Side-chain changes in a minibinder against aspartate 1-decarboxylase

The starting design was a 68-residue, four-helix minibinder set against aspartate 1-decarboxylase from Gynuella sunshinyii. Structures and outcomes alike were computed, and no effect on binding was measured.

Target sequence: MLKAKLHQARVTHSMTDQEGACAIDGNLLDMAGLREYEQVHIYNLESGKRFITYVVRGEEGSNIISVNSADAHKTRVGDRIVICAYGYLKDKDLDGFKPRMLYLNTDNTVSHTSNSIPVKSS

Starting design: SEMVRSFVESLEGMDEDQARAILFIVKHIKKKENPTEDEKEILKYLKRHPYRLFADKSVLDEVLKALN

Co-folded model of the target and the binder:
């Protein structure tokens, strides 16, 4: 089950010489209800690539989203990404479940939030 | 705790990017003067299962070094 999403985050740092993990501004983590060391899926909207990593807490107020991968070809500074965390839910918890979705501006400030998956109607 | 359990469950079937992220996390926690109880539990779990968890020999060697 999708638990949290940071939509169209912009990669601010990509360090190929360091071991991995994804550092995210602690204020964004708190708003999304994400814990440090949580597994996330990163979808790169520029390259179409997807990979799995773990979150570490970045400086609060920095707006940093640093993707530190051994393979620089997976992300570059300025790329638009979607960061998704999935949780395991028991059936009894599904009735009250509300994902936390952050929709980000180009500077990684929060434009708006949602607790429901959008449903398109035409 | 829920965080430790979720983290441990995520270790099954790791690829290289995940393994290197775990190595970074080990080093990150080891640098702390006052790691949380959850962080201590993460390190403890990794110390018990390194050969099962890390297939890449170079990453395994670095994890073992960092855990000491």
């Amino acid at each position: 089950m999708l638990k949290a999403k940071l939509h169209q985050a912009r990669v601010t740092h990509s360090m190929t010489d360091q071991e991995g993990a994804c550092a995210i501004d602690g204020n964004l983590l708190d708003m999304a209800g994400l814990r440090e060391y949580e597994q996330v899926h990163i979808y790169n909207l520029e390259s179409g690539k997807r990979f799995i990593t773990y979150v570490v807490r970045g400086e609060e107020g920095s707006n940093i989203i640093s993707v530190n991968s051994a393979d620089a070809h997976k992300t570059r500074v300025g790329d638009r990404i979607v960061i998704c965390a999935y949780g395991y839910l028991k059936d009894k918890d599904l009735d009250g479940f509300k994902p936390r979705m952050l929709y980000l501006n180009t500077d990684n400030t929060v434009s708006h939030t949602s607790n429901s998956i959008p449903v398109k109607s035409s | 705790s829920e965080m430790v359990r979720s983290f441990v469950e995520s270790l099954e079937g790791m690829d290289e990017d995940q393994a290197r992220a775990i190595l970074f996390i080990v080093k990150h926690i080891k640098k702390k003067e006052n790691p949380t109880e959850d962080e201590k539990e993460i390190l403890k779990y990794l110390k018990r299962h390194p050969y099962r968890l890390f297939a890449d020999k170079s990453v395994l060697d670095e994890v073992l070094k960092a855990l000491n």

Binder helix 2 lay across the target's strands and neighbouring loops, flanked by helices 1 and 3. The target's Tyr54 met binder Phe7, Ser10, Gln18, Ala21, Ile22 and Ile25, while its Tyr37 met Met3, Phe7, Ile25, His28, Ile29, Glu39 and Ile42. Binder Phe24 covered target Glu19 to Ala21 and Val56. Each design was compared with the baseline, the best design up to that point.

With F7W/K27Q/I42F, the baseline was predicted to remain by far the better binder. Binder Phe7 had touched both target tyrosines, Ile42 had touched Tyr37, and Lys27 had formed a salt bridge with target Glu19. The variant could not be placed reliably. Crowding by the larger rings or loss of the charge pair could have been responsible.

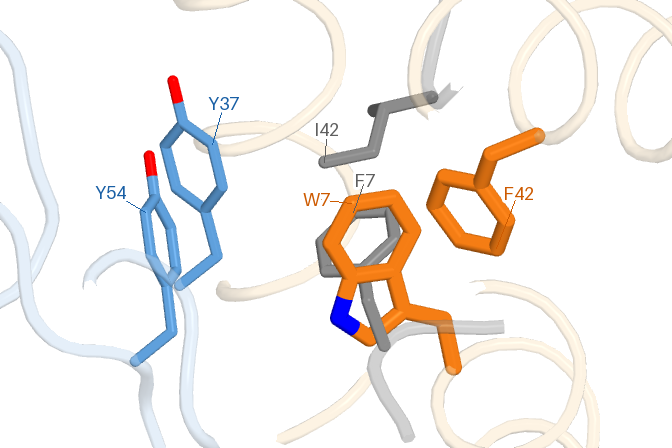
F7W and I42F beside target Tyr37 and Tyr54, with old side chains gray, new ones orange and target residues blue. Dashes in these pictures mark polar contacts in a single prediction; the text follows the consensus of the predictions, so the two can differ.

What R20M/I29W did to predicted binding was reduce it sharply. Binder Arg20 had only grazed target Glu19, Gly20 and Ala70, whereas Ile29 rested on Tyr37. No dependable complex emerged. Tryptophan may have been too bulky there, though neither change was tested alone.

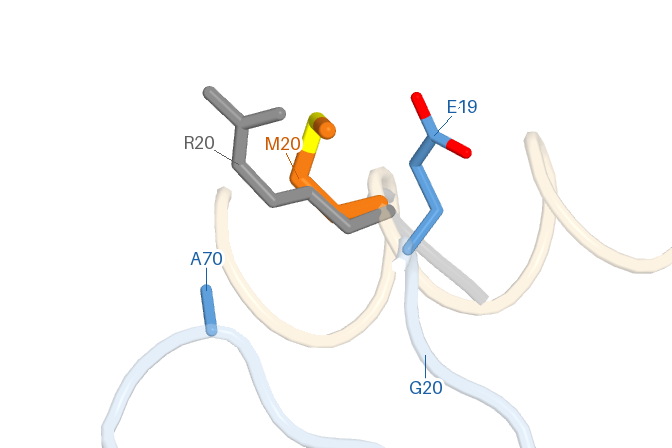
R20M laid onto the earlier pose, near target Glu19, Gly20 and Ala70.

H28R/V63I left predicted binding about where it was. Binder His28 had hydrogen-bonded to target Glu36 and touched Tyr37. The longer, positive arginine formed a salt bridge with Glu36, lay against Val56 and hydrogen-bonded to the Arg57 backbone, perhaps an even trade for the histidine's contacts. Position 63 had no lasting target contact either way. The baseline was kept.

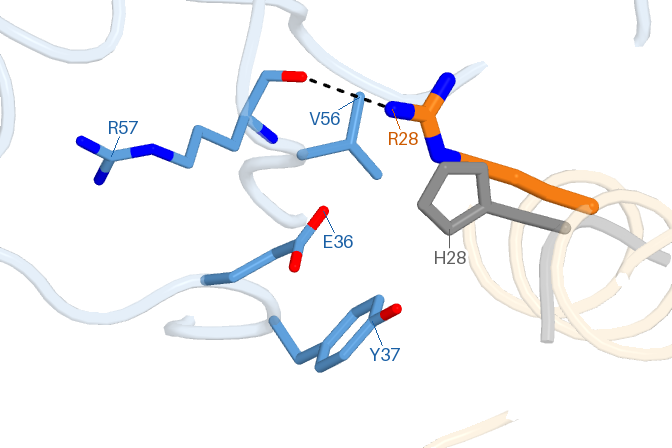
H28R with target Glu36, Tyr37, Val56 and Arg57.

The computed verdict on F24E/E39D/E62D was a severely impaired binder. Its position on the target was uncertain. The change at 24 replaced a broad ring with a negative charge beside target Glu19, a plausible cause. However, binder Glu39, hydrogen-bonded to target Tyr37, and Glu62, near Glu19, were shortened at the same time.

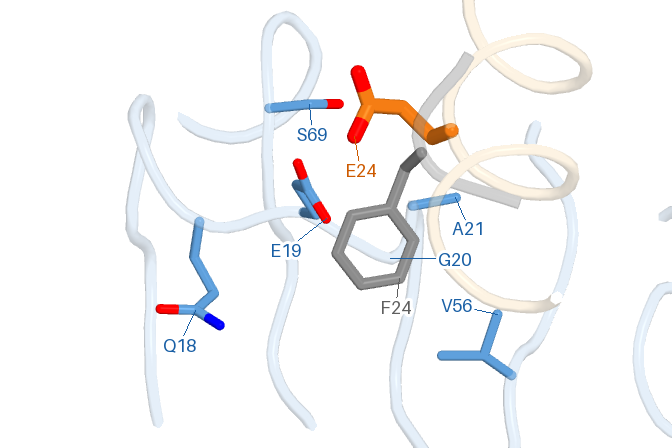
F24E with target Glu19, Gly20, Ala21 and Val56.

With D17I in place, the target was predicted to be engaged about as well as by the baseline. Binder Asp17 gave up a hydrogen bond to target Ser69 and a salt bridge with Lys74, and isoleucine leaned on Phe51 instead. The hydrophobic contact apparently offset the polar losses. The change was not retained.

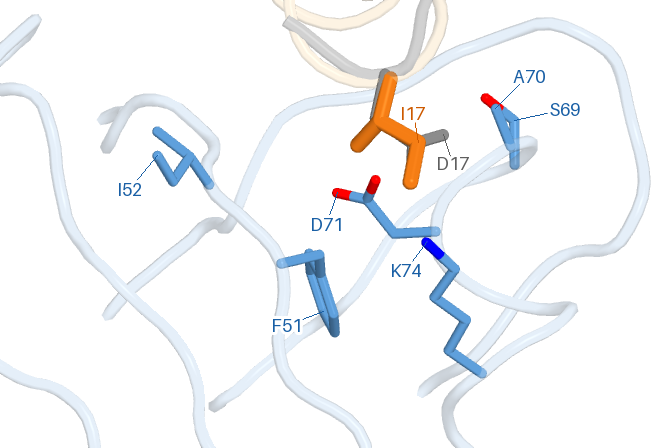
D17I with target Phe51, Ser69 and Lys74.

With E39M, the baseline was expected to stay the better binder. Binder Glu39 sat near the like charge of target Glu36, but it also lay against Tyr37 and hydrogen-bonded to it. Methionine removed both the charge and that bond, and the binding mode became uncertain. The bond seemed to be worth more than relief from repulsion.

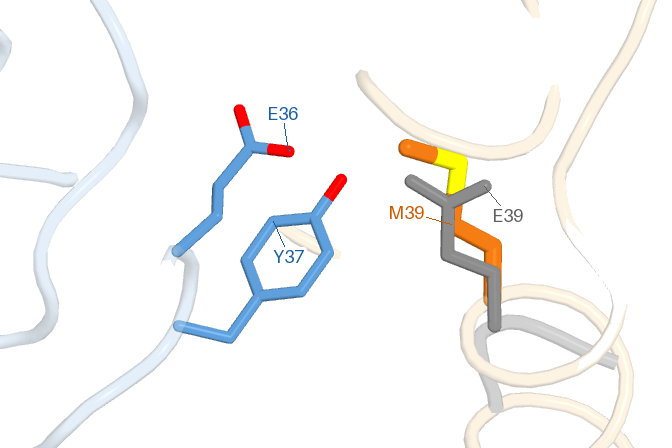
E39M beside target Glu36 and Tyr37.

The effect of I22K on modelled binding was a steep drop. Binder Ile22 had supplied a hydrophobic surface against target Tyr54, and with lysine no convincing arrangement was found. A charge there was probably costly to bury and may also have disturbed the binder's own packing.

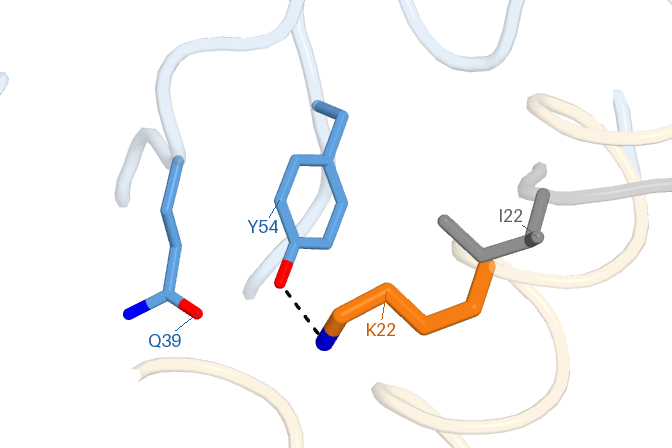
I22K near target Gln39 and Tyr54.

A21E impaired predicted binding. Binder Ala21 had nestled against the target's Ala21 and Tyr54. Glutamate reached Gly20, Thr53 and Ser69 and hydrogen-bonded to Thr53 and the target's Ala21 backbone. Elsewhere, binder Ser10 lost its Gln39 contact and its backbone bond with Tyr54, and Asp17 lost its bond to Ser69. The larger side chain apparently won its contacts at its neighbours' expense.

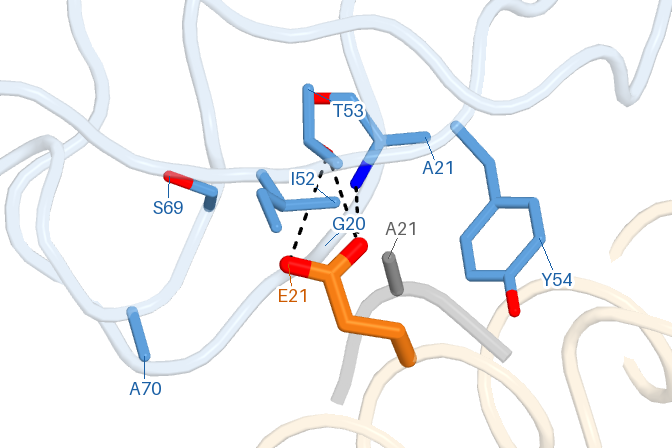
A21E with target Gly20, Ala21, Thr53, Tyr54 and Ser69.

For F7W/S10Q/I25E, the prediction was a much poorer binder. All three binder positions had touched target Tyr54, Ser10 through hydrogen bonds, and Phe7 and Ile25 had also met Tyr37. The model could not settle on a complex. Added bulk at 7 and 10 and a charge at 25 were all plausible causes.

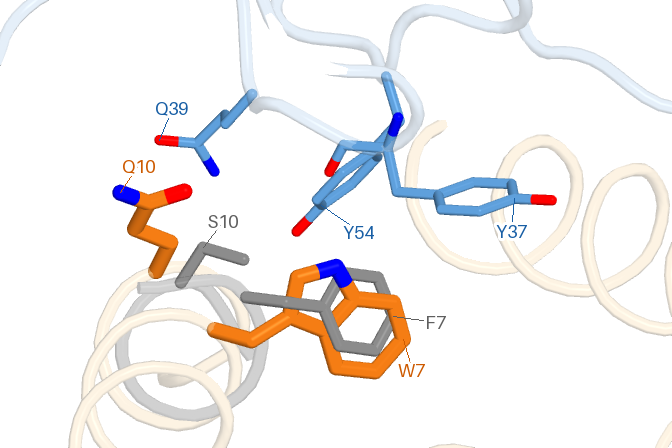
S10Q and F7W laid onto the earlier pose, with target Tyr37, Gln39 and Tyr54.

With E39I in place, the target was expected to be engaged far worse than by the baseline, and the placement was unreliable. Like methionine, isoleucine could not reproduce the glutamate's hydrogen bond to target Tyr37. Its branched shape may have fitted the site even less well.

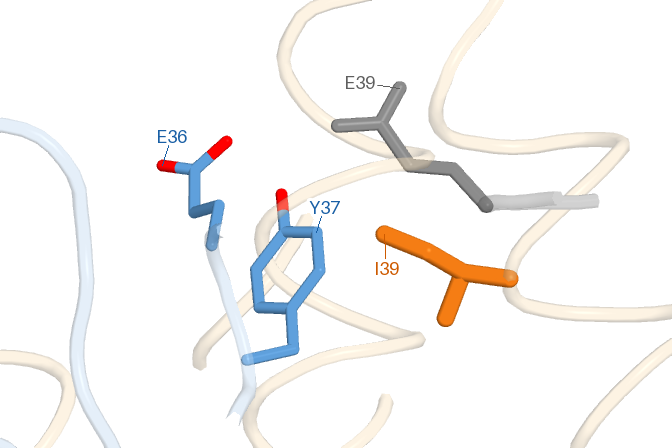
E39I laid onto the earlier pose, beside target Glu36 and Tyr37.

With M3F/H28R, the baseline was predicted to be outperformed. Binder Phe3 kept methionine's contacts with target Arg35 and Tyr37 and extended to Glu38, while Arg28 again engaged Glu36, Val56 and Arg57. Binder Ile25 gained target Val56 and Asp38 formed a salt bridge with Arg35, although Ser10 drew away from Gln39 and Ile42 from Tyr37. H28R had been neutral alongside V63I, which hinted at a role for the broader ring, but M3F was never tested alone. Both changes entered the baseline.

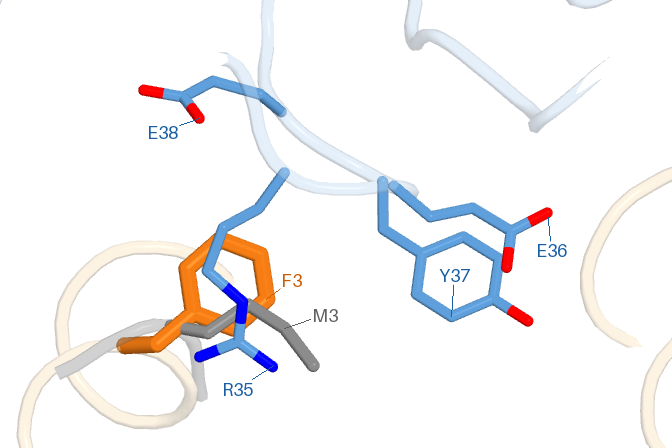
M3F with target Arg35, Tyr37 and Glu38.

What D17I did to predicted binding on this baseline was improve it. Binder Asp17 now had only the Lys74 salt bridge to lose, and isoleucine reached target His73 as well as Phe51. A smaller polar cost and a wider nonpolar contact could explain why a previously neutral change helped. It was carried forward.

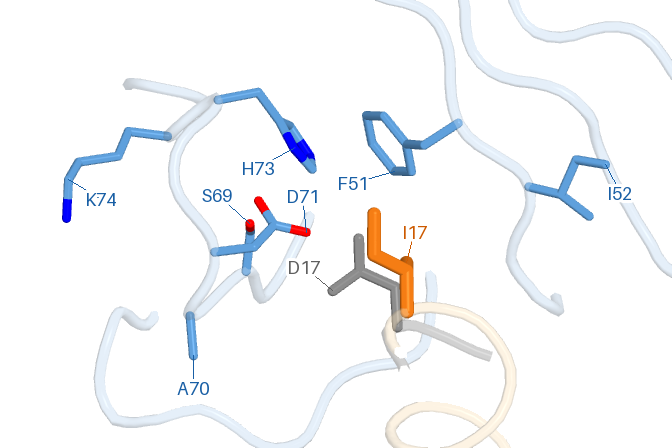
D17I with target Phe51, His73 and Lys74.

S6M/P50A/N68Q improved predicted binding. None of these binder positions held a lasting target contact before or after, and the only gain was closer contact between binder Lys27 and target Glu19. The contacts did little to explain the result, though methionine and alanine generally suit helices better than serine and proline. All three changes joined the baseline.

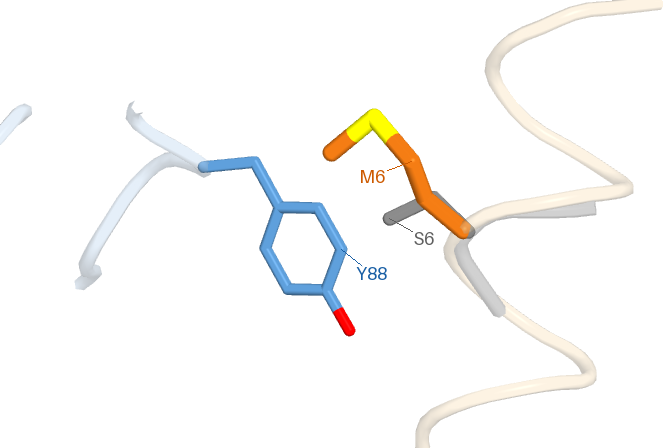
S6M with target Tyr88.

The computed verdict on F3L/R28Y/E39D was a greatly weakened binder. Binder Leu3 touched only target Arg35, losing Tyr37 and Glu38. Tyr28 met Glu36, Tyr37 and Val56, but exchanged the salt bridge for a hydrogen bond and lost the Arg57 backbone. Asp39 still hydrogen-bonded to Tyr37 but no longer lay against it. Despite some gains around the target tyrosines, binder Asp38 lost Arg35, Ala21 lost Tyr54 and Lys27 loosened from Glu19. No single change could be blamed.

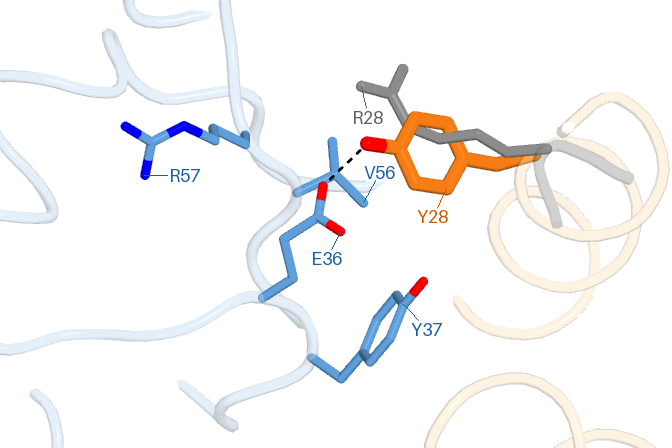
R28Y with target Glu36, Tyr37, Val56 and Arg57.

With E9D/R28E/K32F in place, predicted engagement was far worse than the baseline's, and no trustworthy complex formed. Binder Glu9 had made no regular contact, and Lys32 had only brushed target Glu36 and Tyr37. Reversing the charge at 28 put an acid where arginine had paired with Glu36, making repulsion a likely but unisolated cause.

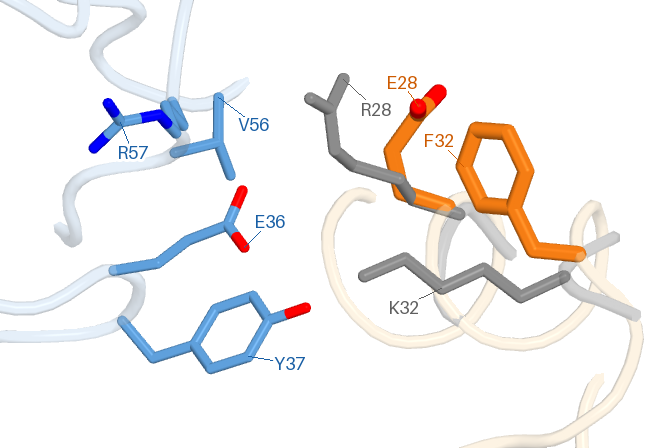
R28E and K32F laid onto the earlier pose, with target Glu36, Tyr37, Val56 and Arg57.

With I42R, the baseline was expected to remain much the better binder. Binder Ile42 by then made only glancing contact with target Tyr37, yet the variant could not be positioned with confidence. So slight a contact did not explain the loss, and isoleucine may have been supporting the binder's own fold.

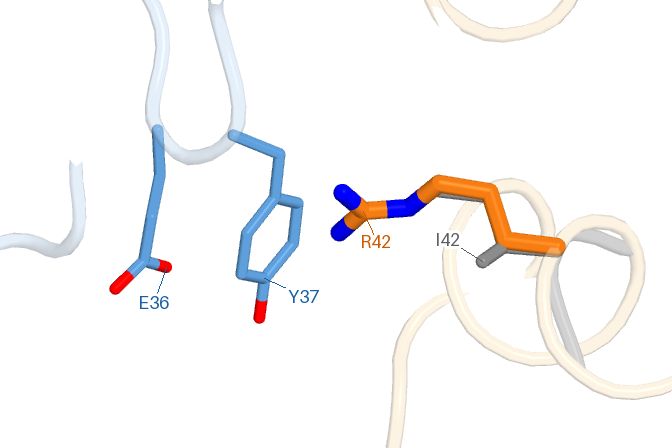
I42R laid onto the earlier pose, near target Glu36 and Tyr37.

The effect of A21Q/L23I on modelled binding was a large reduction. Binder Gln21 kept alanine's contacts and hydrogen-bonded to target Thr53 and Asp71, while position 23 lost a faint contact with Glu19. Despite further gains at target Tyr54 and Glu36, binder Ile17 lost Phe51, Gln18 lost Ile52, and Ser10 lost its backbone bond with Tyr54. The resemblance to A21E suggested crowding at 21, though L23I may have contributed.

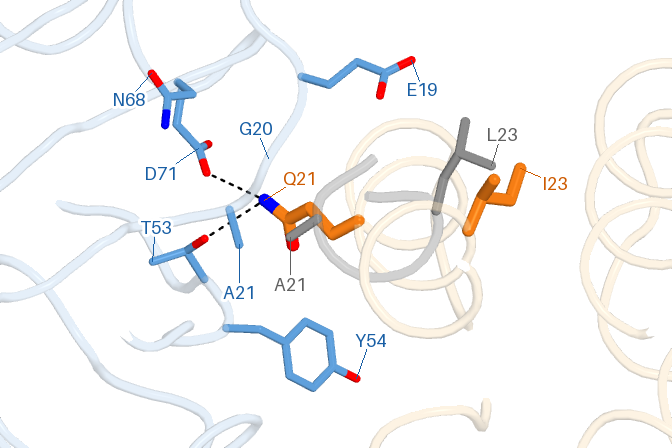
A21Q and L23I with target Glu19, Ala21, Thr53, Tyr54 and Asp71.

D15E/I17M/E39K badly impaired predicted binding, leaving the complex ill-defined. Binder Asp15 had merely skimmed target Ile52, but Ile17 had come to lie against Phe51, Ser69, Ala70 and His73, with a backbone hydrogen bond to Asn68. Methionine may have fitted that patch less well. Lysine at 39 offered a charge complementary to target Glu36, but could not accept a hydrogen bond from Tyr37. The effects were inseparable.

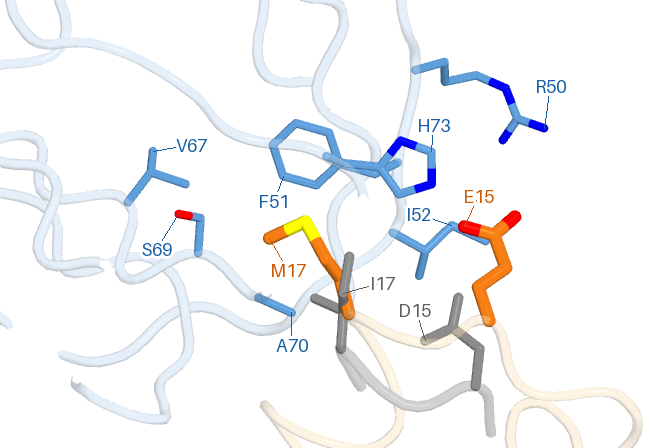
I17M and D15E with target Phe51, Ile52, Ser69, Ala70 and His73.

The best design overall carried M3F/S6M/D17I/H28R/P50A/N68Q. It was predicted to bind far better than the starting design, with a confidently modelled interface.

Final design: SEFVRMFVESLEGMDEIQARAILFIVKRIKKKENPTEDEKEILKYLKRHAYRLFADKSVLDEVLKALQ

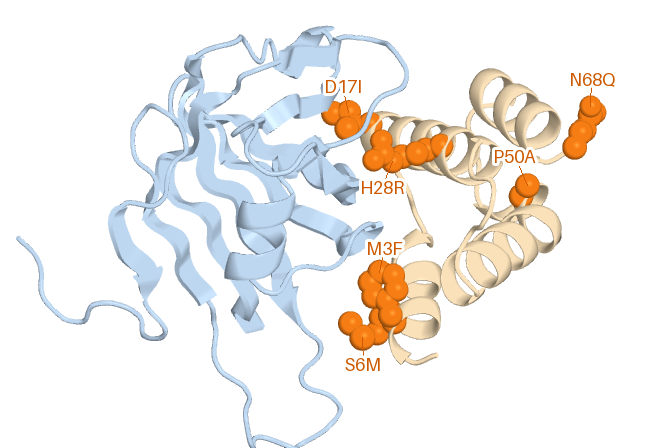
The whole final complex, with the target pale blue, the binder pale orange and side chains that differ from the start as orange spheres.

The predictions favored a binder that covered target Tyr37 and Tyr54 with close-fitting, mostly hydrophobic side chains: Phe3, Phe7, Ile22, Ile25 and Ile29, with Phe24 over the adjacent loop and Ile17 against Phe51 and His73. Position 21 did best as a small alanine. Around this core they favored specific polar partners: Ser10 for target Tyr54, Lys27 for Glu19, Arg28 for Glu36, Asp38 for Arg35, and Glu39 for Tyr37 despite the nearby like charge. Several of these preferences rested only on contacts and combined changes.

Single changes argued against lysine at binder position 22, arginine at 42, glutamate at 21 and nonpolar replacements at 39. Combined changes cast less certain doubt on tryptophan at 7 or 29 and acids at 24, 25 or 28. Added hydrogen bonds did not ensure better predicted binding when neighbouring contacts were lost, while changes outside the interface, or repeated on a new baseline, sometimes improved it.